Side chain swaps in a minibinder against a Phytophthora protein

The target was a retrotransposon gag domain-containing protein from Phytophthora.

Target sequence: MTSKTFQAGTTVFTYKPYVNASALEDFNEKASLSTRIRWLEKFQSMAVQGGWSDKMHIYEMRLKLPSSARDWRYNLDEDVRHSWKRFLKAFQEKYCKARTS

Starting minibinder: SELEREAKDSREESEDALKSLEKEIKAKVKPENEKEVYRLYAEIKQRLSDMLEDLEYAARKGDKGDVEEYKDMTISIYNEYAAKINALLQ

In silico complex, binder last:
């Protein structure tokens, strides 16, 4: 019935909490393991506070990734990178586990 | 498919909106605001590109509910940024 359109204005009402995630710094893949784990915990806490859907998790996480991690993300299967649960598991395996030799 | 056509239409509408906004920027931006306005414009382009990727994925999967939600999110992101930019063009 009512359709949304592009418009220029001072305020746009949205139900989607595009919580501005600027309080969390971009992910640093070169940080220590403990720093990377804490970063993810902060991300998850912010997502809980914002009531983020899985779609918002995916969108907001991508904005925080540096270019090398964005490349890594694009090399995942399409169904993995568009599923928050599967992406999160892959991210934790890649970045939030101790290095082994 | 019909959802894939909707996603294509949304991309075209987003591109058209960005072209119109860029025209306004070029006509009105003042030197003191130029750097910040173009920073915001680069951000909106990246955010819309990311959202359109997700929309097109939803369309390929035939998920009508997700297509509608991503369309709404795309419009909301554009309108938020356009309002910030237009405030700086005044």
């Amino acid at each position: 019935m009512t359709s949304k359109t592009f418009q220029a204005g001072t305020t746009v009402f949205t139900y989607k909490p595009y919580v501005n995630a600027s309080a969390l710094e971009d992910f640093n893949e070169k940080a220590s393991l403990s720093t990377r784990i804490r970063w993810l915990e902060k991300f998850q806490s912010m997502a809980v506070q914002g009531g983020w859907s899985d779609k918002m998790h995916i969108y907001e996480m991508r904005l925080k990734l540096p270019s090398s991690a964005r490349d890594w993300r694009y090399n995942l299967d399409e169904d993995v990178r568009h599923s928050w649960k599967r992406f999160l598991k892959a991210f934790q395996e890649k970045y939030c586990k101790a290095r082994t030799s | 498919s019909e959802l894939e056509r909707e996603a294509k239409d949304s991309r075209e509408e987003s591109e058209d909106a960005l072209k119109s906004l860029e025209k306004e920027i070029k006509a009105k931006v003042k030197p003191e605001n130029e750097k910040e306005v173009y920073r915001l414009y680069a951000e909106i382009k990246q955010r819309l590109s990311d959202m359109l990727e997700d929309l097109e994925y939803a369309a390929r999967k035939g998920d009508k509910g997700d297509v509608e939600e991503y369309k709404d999110m795309t419009i909301s992101i554009y309108n938020e940024y356009a309002a910030k930019i237009n405030a700086l063009l005044q």

Every structure and binding outcome here was computed rather than measured.

The first step put tyrosine in place of the binder's Arg47, on helix 2, and the modeled complex suggested little change in binding. Arginine had rested against the target's Tyr59 and Leu63, while tyrosine kept only Leu63. New packing elsewhere may have offset a lost salt bridge to target Arg62. The starting design stayed.

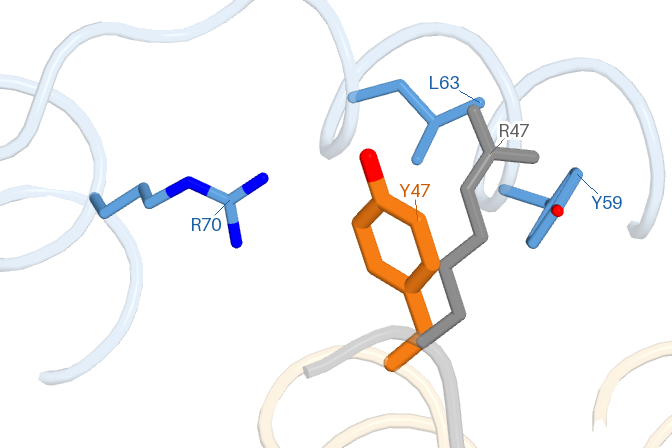
Tyrosine (orange) in place of Arg47 (gray), with target Tyr59, Leu63 and Arg70 in blue. Throughout, dashed lines are the polar contacts of just the one model drawn; only those that persist from model to model count as bonds in the text.

Aspartate in place of the binder's Glu53 weakened the predicted interface and was dropped. From helix 2, glutamate had formed salt bridges with target Arg62 and Arg81, but the variant could not be placed reliably. The charge was unchanged, so aspartate's shorter reach was the likely problem.

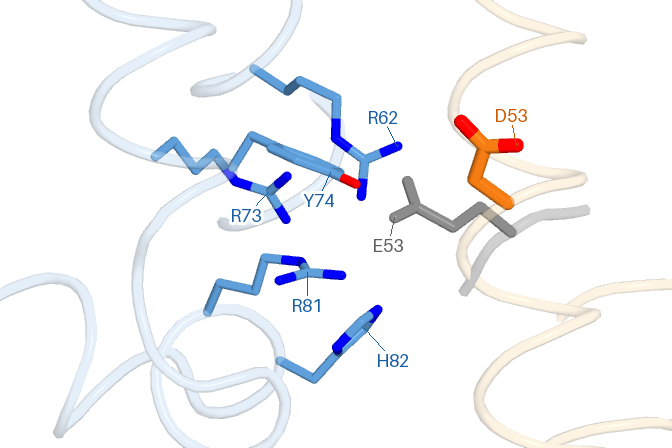
Aspartate in place of Glu53, with target Arg62, Arg73 and Arg81.

With isoleucine in place of Asn79, on helix 3, the binder was modeled as weaker. Asparagine had only grazed the target loop around Phe6 and Gln7, and the variant's position was uncertain. Such light contacts did not explain the loss.

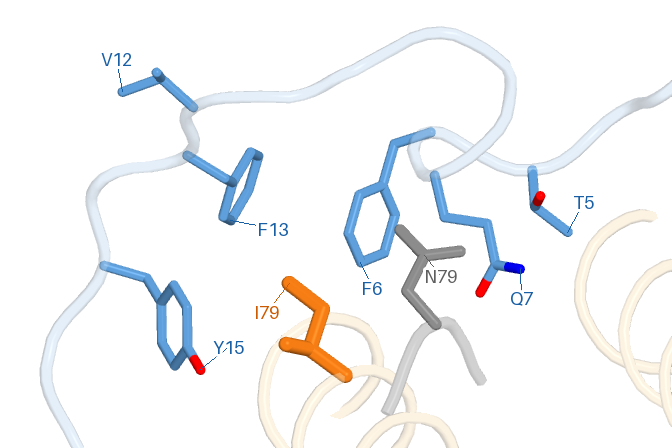
Isoleucine in place of Asn79, with target Phe6, Gln7 and Val12.

The model suggested that alanine in place of the binder's Ser14, on helix 1, left binding about the same. Alanine settled against target Phe6, which serine had merely brushed, but that small nonpolar contact apparently added little. The swap was not kept.

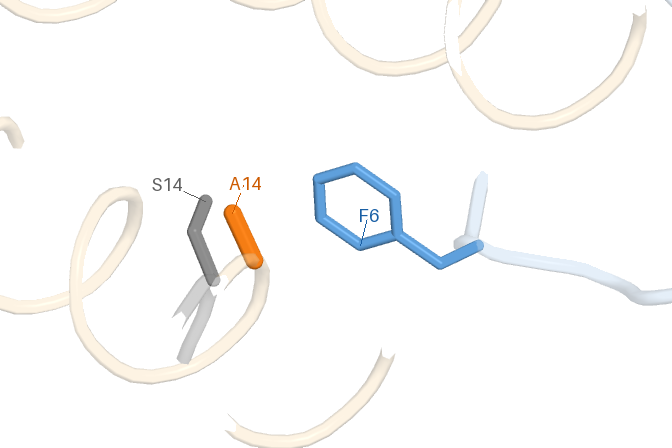
Alanine in place of Ser14, with target Phe6.

Glutamine in place of the binder's Asp50, on helix 2, weakened the interface according to the model. Aspartate had leaned on target Arg62, whereas the variant found no dependable fit. Glutamine may have given up a negative charge beside arginine without offering much in return.

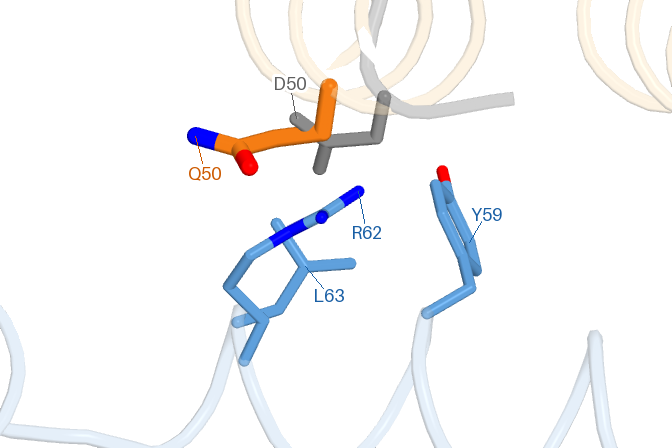
Glutamine in place of Asp50, with target Tyr59, Arg62 and Leu63.

A binder with methionine in place of Tyr70 and isoleucine in place of Asn86, both on helix 3, looked weaker in the prediction. Tyr70 had lain against target Lys55, while Asn86 had no steady partner. No trustworthy complex emerged, and neither swap could be blamed alone.

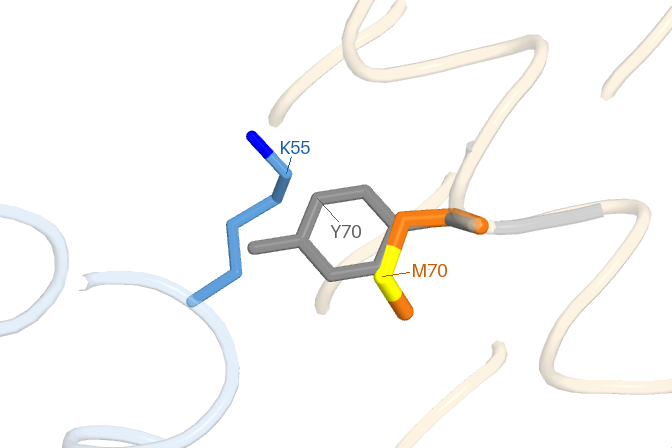
Methionine in place of Tyr70, overlaid on the earlier design's pose, with target Lys55.

Leucines in place of the binder's Met51 and Asp54, on helix 2, loosened modeled binding. Met51 had touched target Tyr59, and Asp54 had hydrogen bonded to target His82. Losing that polar bond may have hurt, but the variant's placement was unclear and the swaps came together.

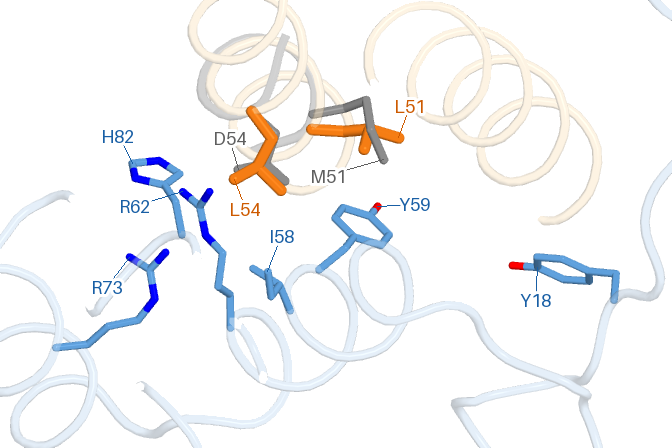
Leucines in place of Met51 and Asp54, with target Tyr59, Arg62 and His82.

Phenylalanine in place of the binder's Asp50 strengthened the predicted interface, and this became the best design so far. Where aspartate had met only target Arg62, the ring lay against target Tyr59, Arg62, Leu63 and Arg70, with a backbone hydrogen bond to Arg62. Arginine offers a carbon stem and a flat tip to pack against, so this patch probably suited a broad nonpolar side chain despite its charge.

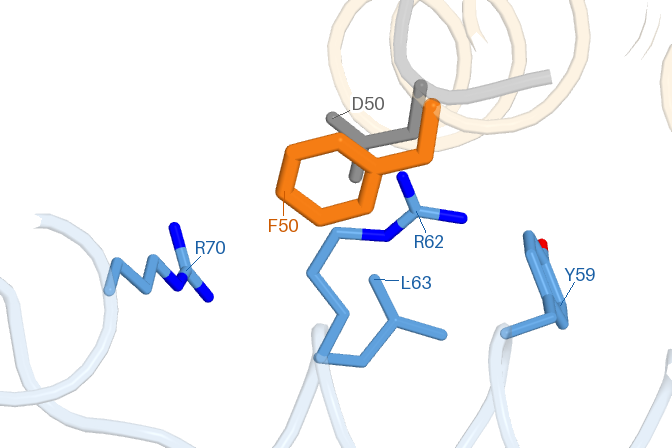
Phenylalanine in place of Asp50, with target Tyr59, Arg62, Leu63 and Arg70.

With aspartate in place of Arg47 and tryptophan in place of Glu53, the modeled binder seemed far weaker than the best design so far. Arg47 had hydrogen bonded to target Tyr59 and touched Leu63, and Glu53 had paired with target Arg62. The variant had no convincing position, perhaps because both helix 2 anchors went at once.

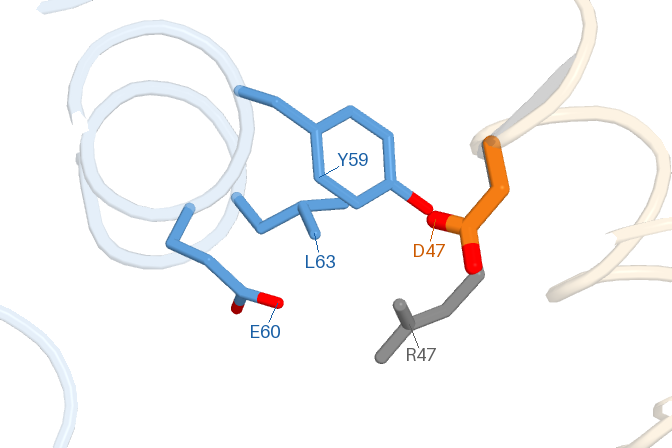
Aspartate in place of Arg47, overlaid on the earlier design's pose, with target Tyr59, Glu60 and Leu63.

The prediction for glutamate in place of the binder's Tyr70 was much looser binding. Tyrosine had pressed against target Lys55, and the variant could not be docked with confidence. An acid might seem a natural partner for lysine, but this position probably needed to cover the lysine's carbon chain.

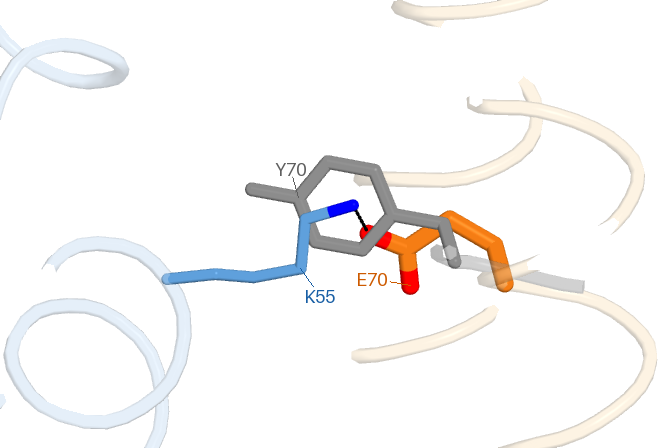
Glutamate in place of Tyr70, with target Lys55.

Serine in place of the binder's Phe50 weakened the computed interface. The binder shifted, and serine touched target Tyr59 and hydrogen bonded to Arg62, but lost the ring's packing against target Arg62, Leu63 and Arg70. A small polar group apparently could not replace that coverage, so phenylalanine stayed.

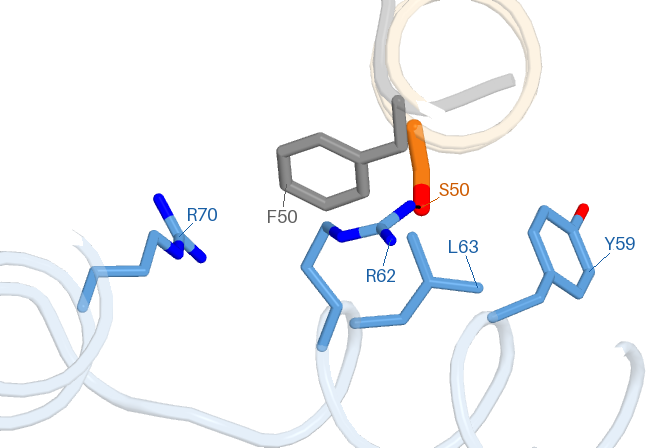
Serine in place of Phe50, with target Tyr59, Arg62, Leu63 and Arg70.

Modeled with tyrosine in place of Ile77, on helix 3, the binder appeared weaker. Tyrosine kept isoleucine's contact with target Tyr59, reached target Met56 and hydrogen bonded to target Glu60. These added contacts did not account for the decline.

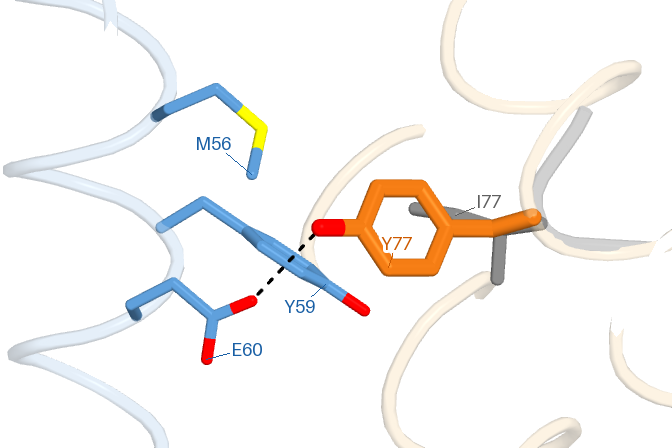
Tyrosine in place of Ile77, with target Met56, Tyr59 and Glu60.

The next step put leucine in place of the binder's Met51 and glutamate in place of its Ile77, and the modeled complex suggested much tighter binding. Both positions still lay against target Tyr59, and glutamate added a hydrogen bond to it. Binder Met73 also reached that ring, while binder Phe50 left it and binder Gln46 left target Leu63. A better fit around Tyr59 was a plausible cause, though neither swap earned the credit alone. Both were carried forward.

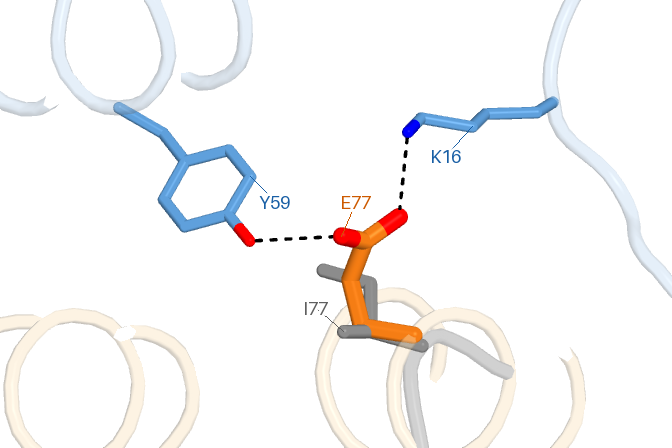
Glutamate in place of Ile77, with target Lys16 and Tyr59.

Glutamine in place of the binder's Glu53, with isoleucine in place of its Asp72, left the predicted interface about as strong. The salt bridge from position 53 to target Arg62 became a hydrogen bond, and position 72, on helix 3, lost its salt bridge to target Lys4. Glutamine matches glutamate's length, hinting again that reach mattered at 53. Neither swap was kept.

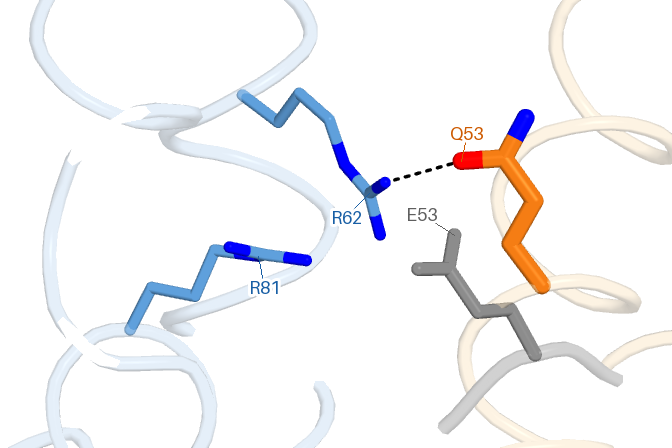
Glutamine in place of Glu53, with target Arg62 and Arg81.

A binder carrying arginine in place of Asp66, on helix 3, came out far weaker in the model. Aspartate had formed a salt bridge with target Lys55, and the variant had no reliable placement. Repulsion between two positive side chains was the likely reason.

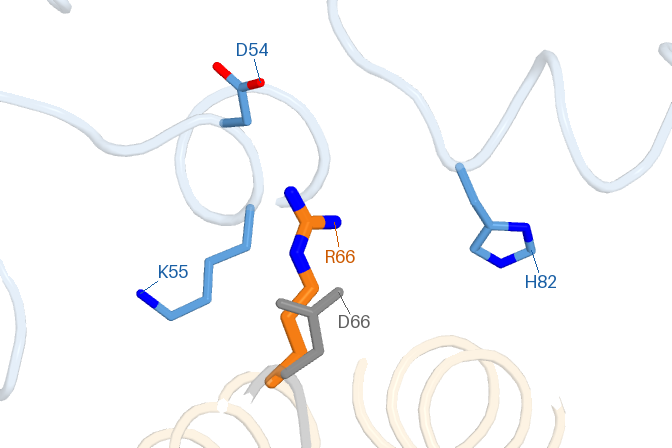
Arginine in place of Asp66, with target Asp54, Lys55 and His82.

Serine in place of the binder's Asp66 and isoleucine in place of its Tyr78 made little difference to modeled binding. Serine held target Lys55 with a hydrogen bond, suggesting that a neutral polar group could serve there. The binder shifted, bringing its Glu77 near the like charge of target Glu60. Its positions 13, 17 and 78 lost target Phe6, while its Phe50 regained target Tyr59. The best design so far stood.

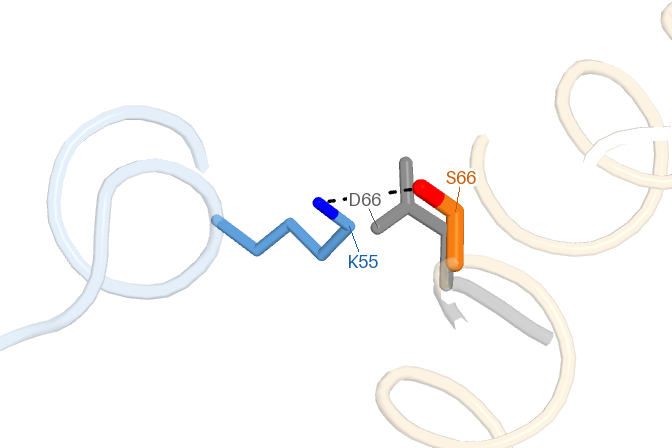
Serine in place of Asp66, with target Lys55.

The model said valine in place of the binder's Ser76 left the interface about as strong. Serine had skimmed target Phe13, Tyr15 and Lys16, and valine skimmed only Lys16. The binder moved, and helix 3 lost contacts with target Lys4, Thr5 and Gln7 at little apparent cost. Serine stayed.

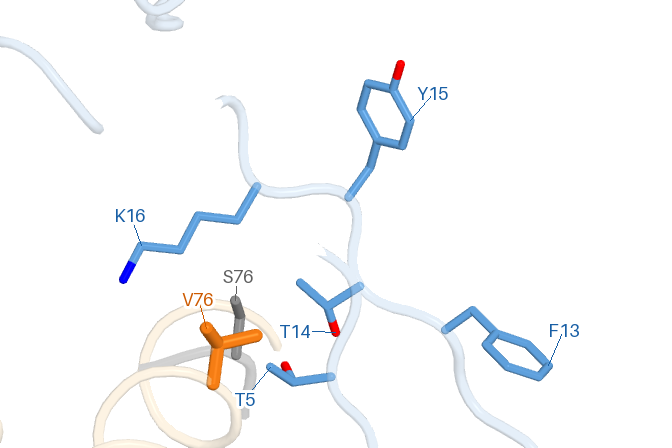
Valine in place of Ser76, with target Phe13, Tyr15 and Lys16.

With leucine in place of Tyr70, the modeled binder seemed stronger, and the swap was kept. Leucine lay against target Lys55 as tyrosine had. Binder Phe50 regained target Tyr59, while salt bridges from binder Asp54 to target Arg62 and binder Glu69 to target Lys55 disappeared. A compact nonpolar side chain may have seated the helices better, though the contacts did not settle this.

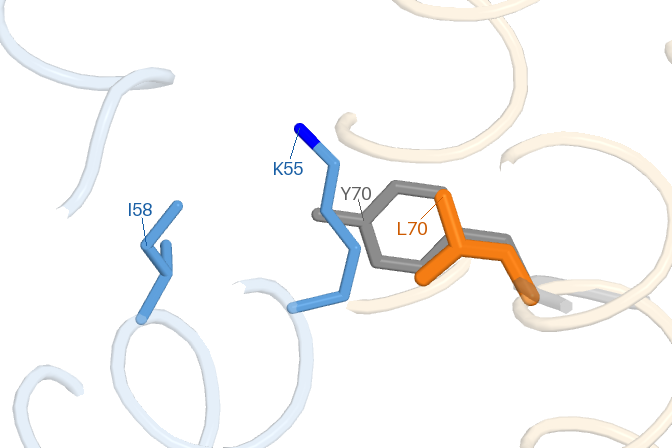
Leucine in place of Tyr70, with target Lys55 and Ile58.

That variant was the best overall. It carried Phe50, Leu51, Leu70 and Glu77, had a confidently modeled interface, and was predicted to bind far better than the start.

Final sequence: SELEREAKDSREESEDALKSLEKEIKAKVKPENEKEVYRLYAEIKQRLSFLLEDLEYAARKGDKGDVEELKDMTISEYNEYAAKINALLQ

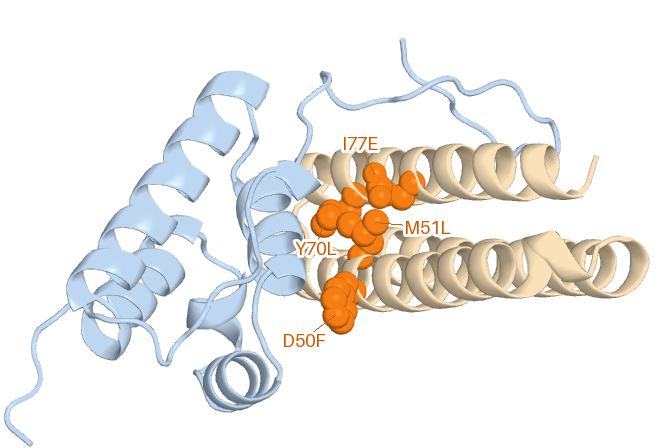
The final complex, with the target pale blue, the binder pale orange and side chains that differ from the start as orange spheres.

The predictions favored a binder whose helices 2 and 3 covered the target helix bearing Lys55, Tyr59, Arg62 and Leu63. On the binder, that meant an aromatic ring at 50, leucine at 70, and leucine at 51 together with glutamate at 77 around target Tyr59. They also favored a side chain with glutamate's reach at binder position 53, an acid or small polar group at 66, and keeping asparagine at 79.

They disfavored a positive charge at binder position 66, an acid at 70, a shortened acid at 53, glutamine or serine at 50, and tyrosine at 77. Extra contacts alone did not ensure better predicted binding, and the target's lysine and arginine side chains seemed to want nonpolar cover as well as polar partners.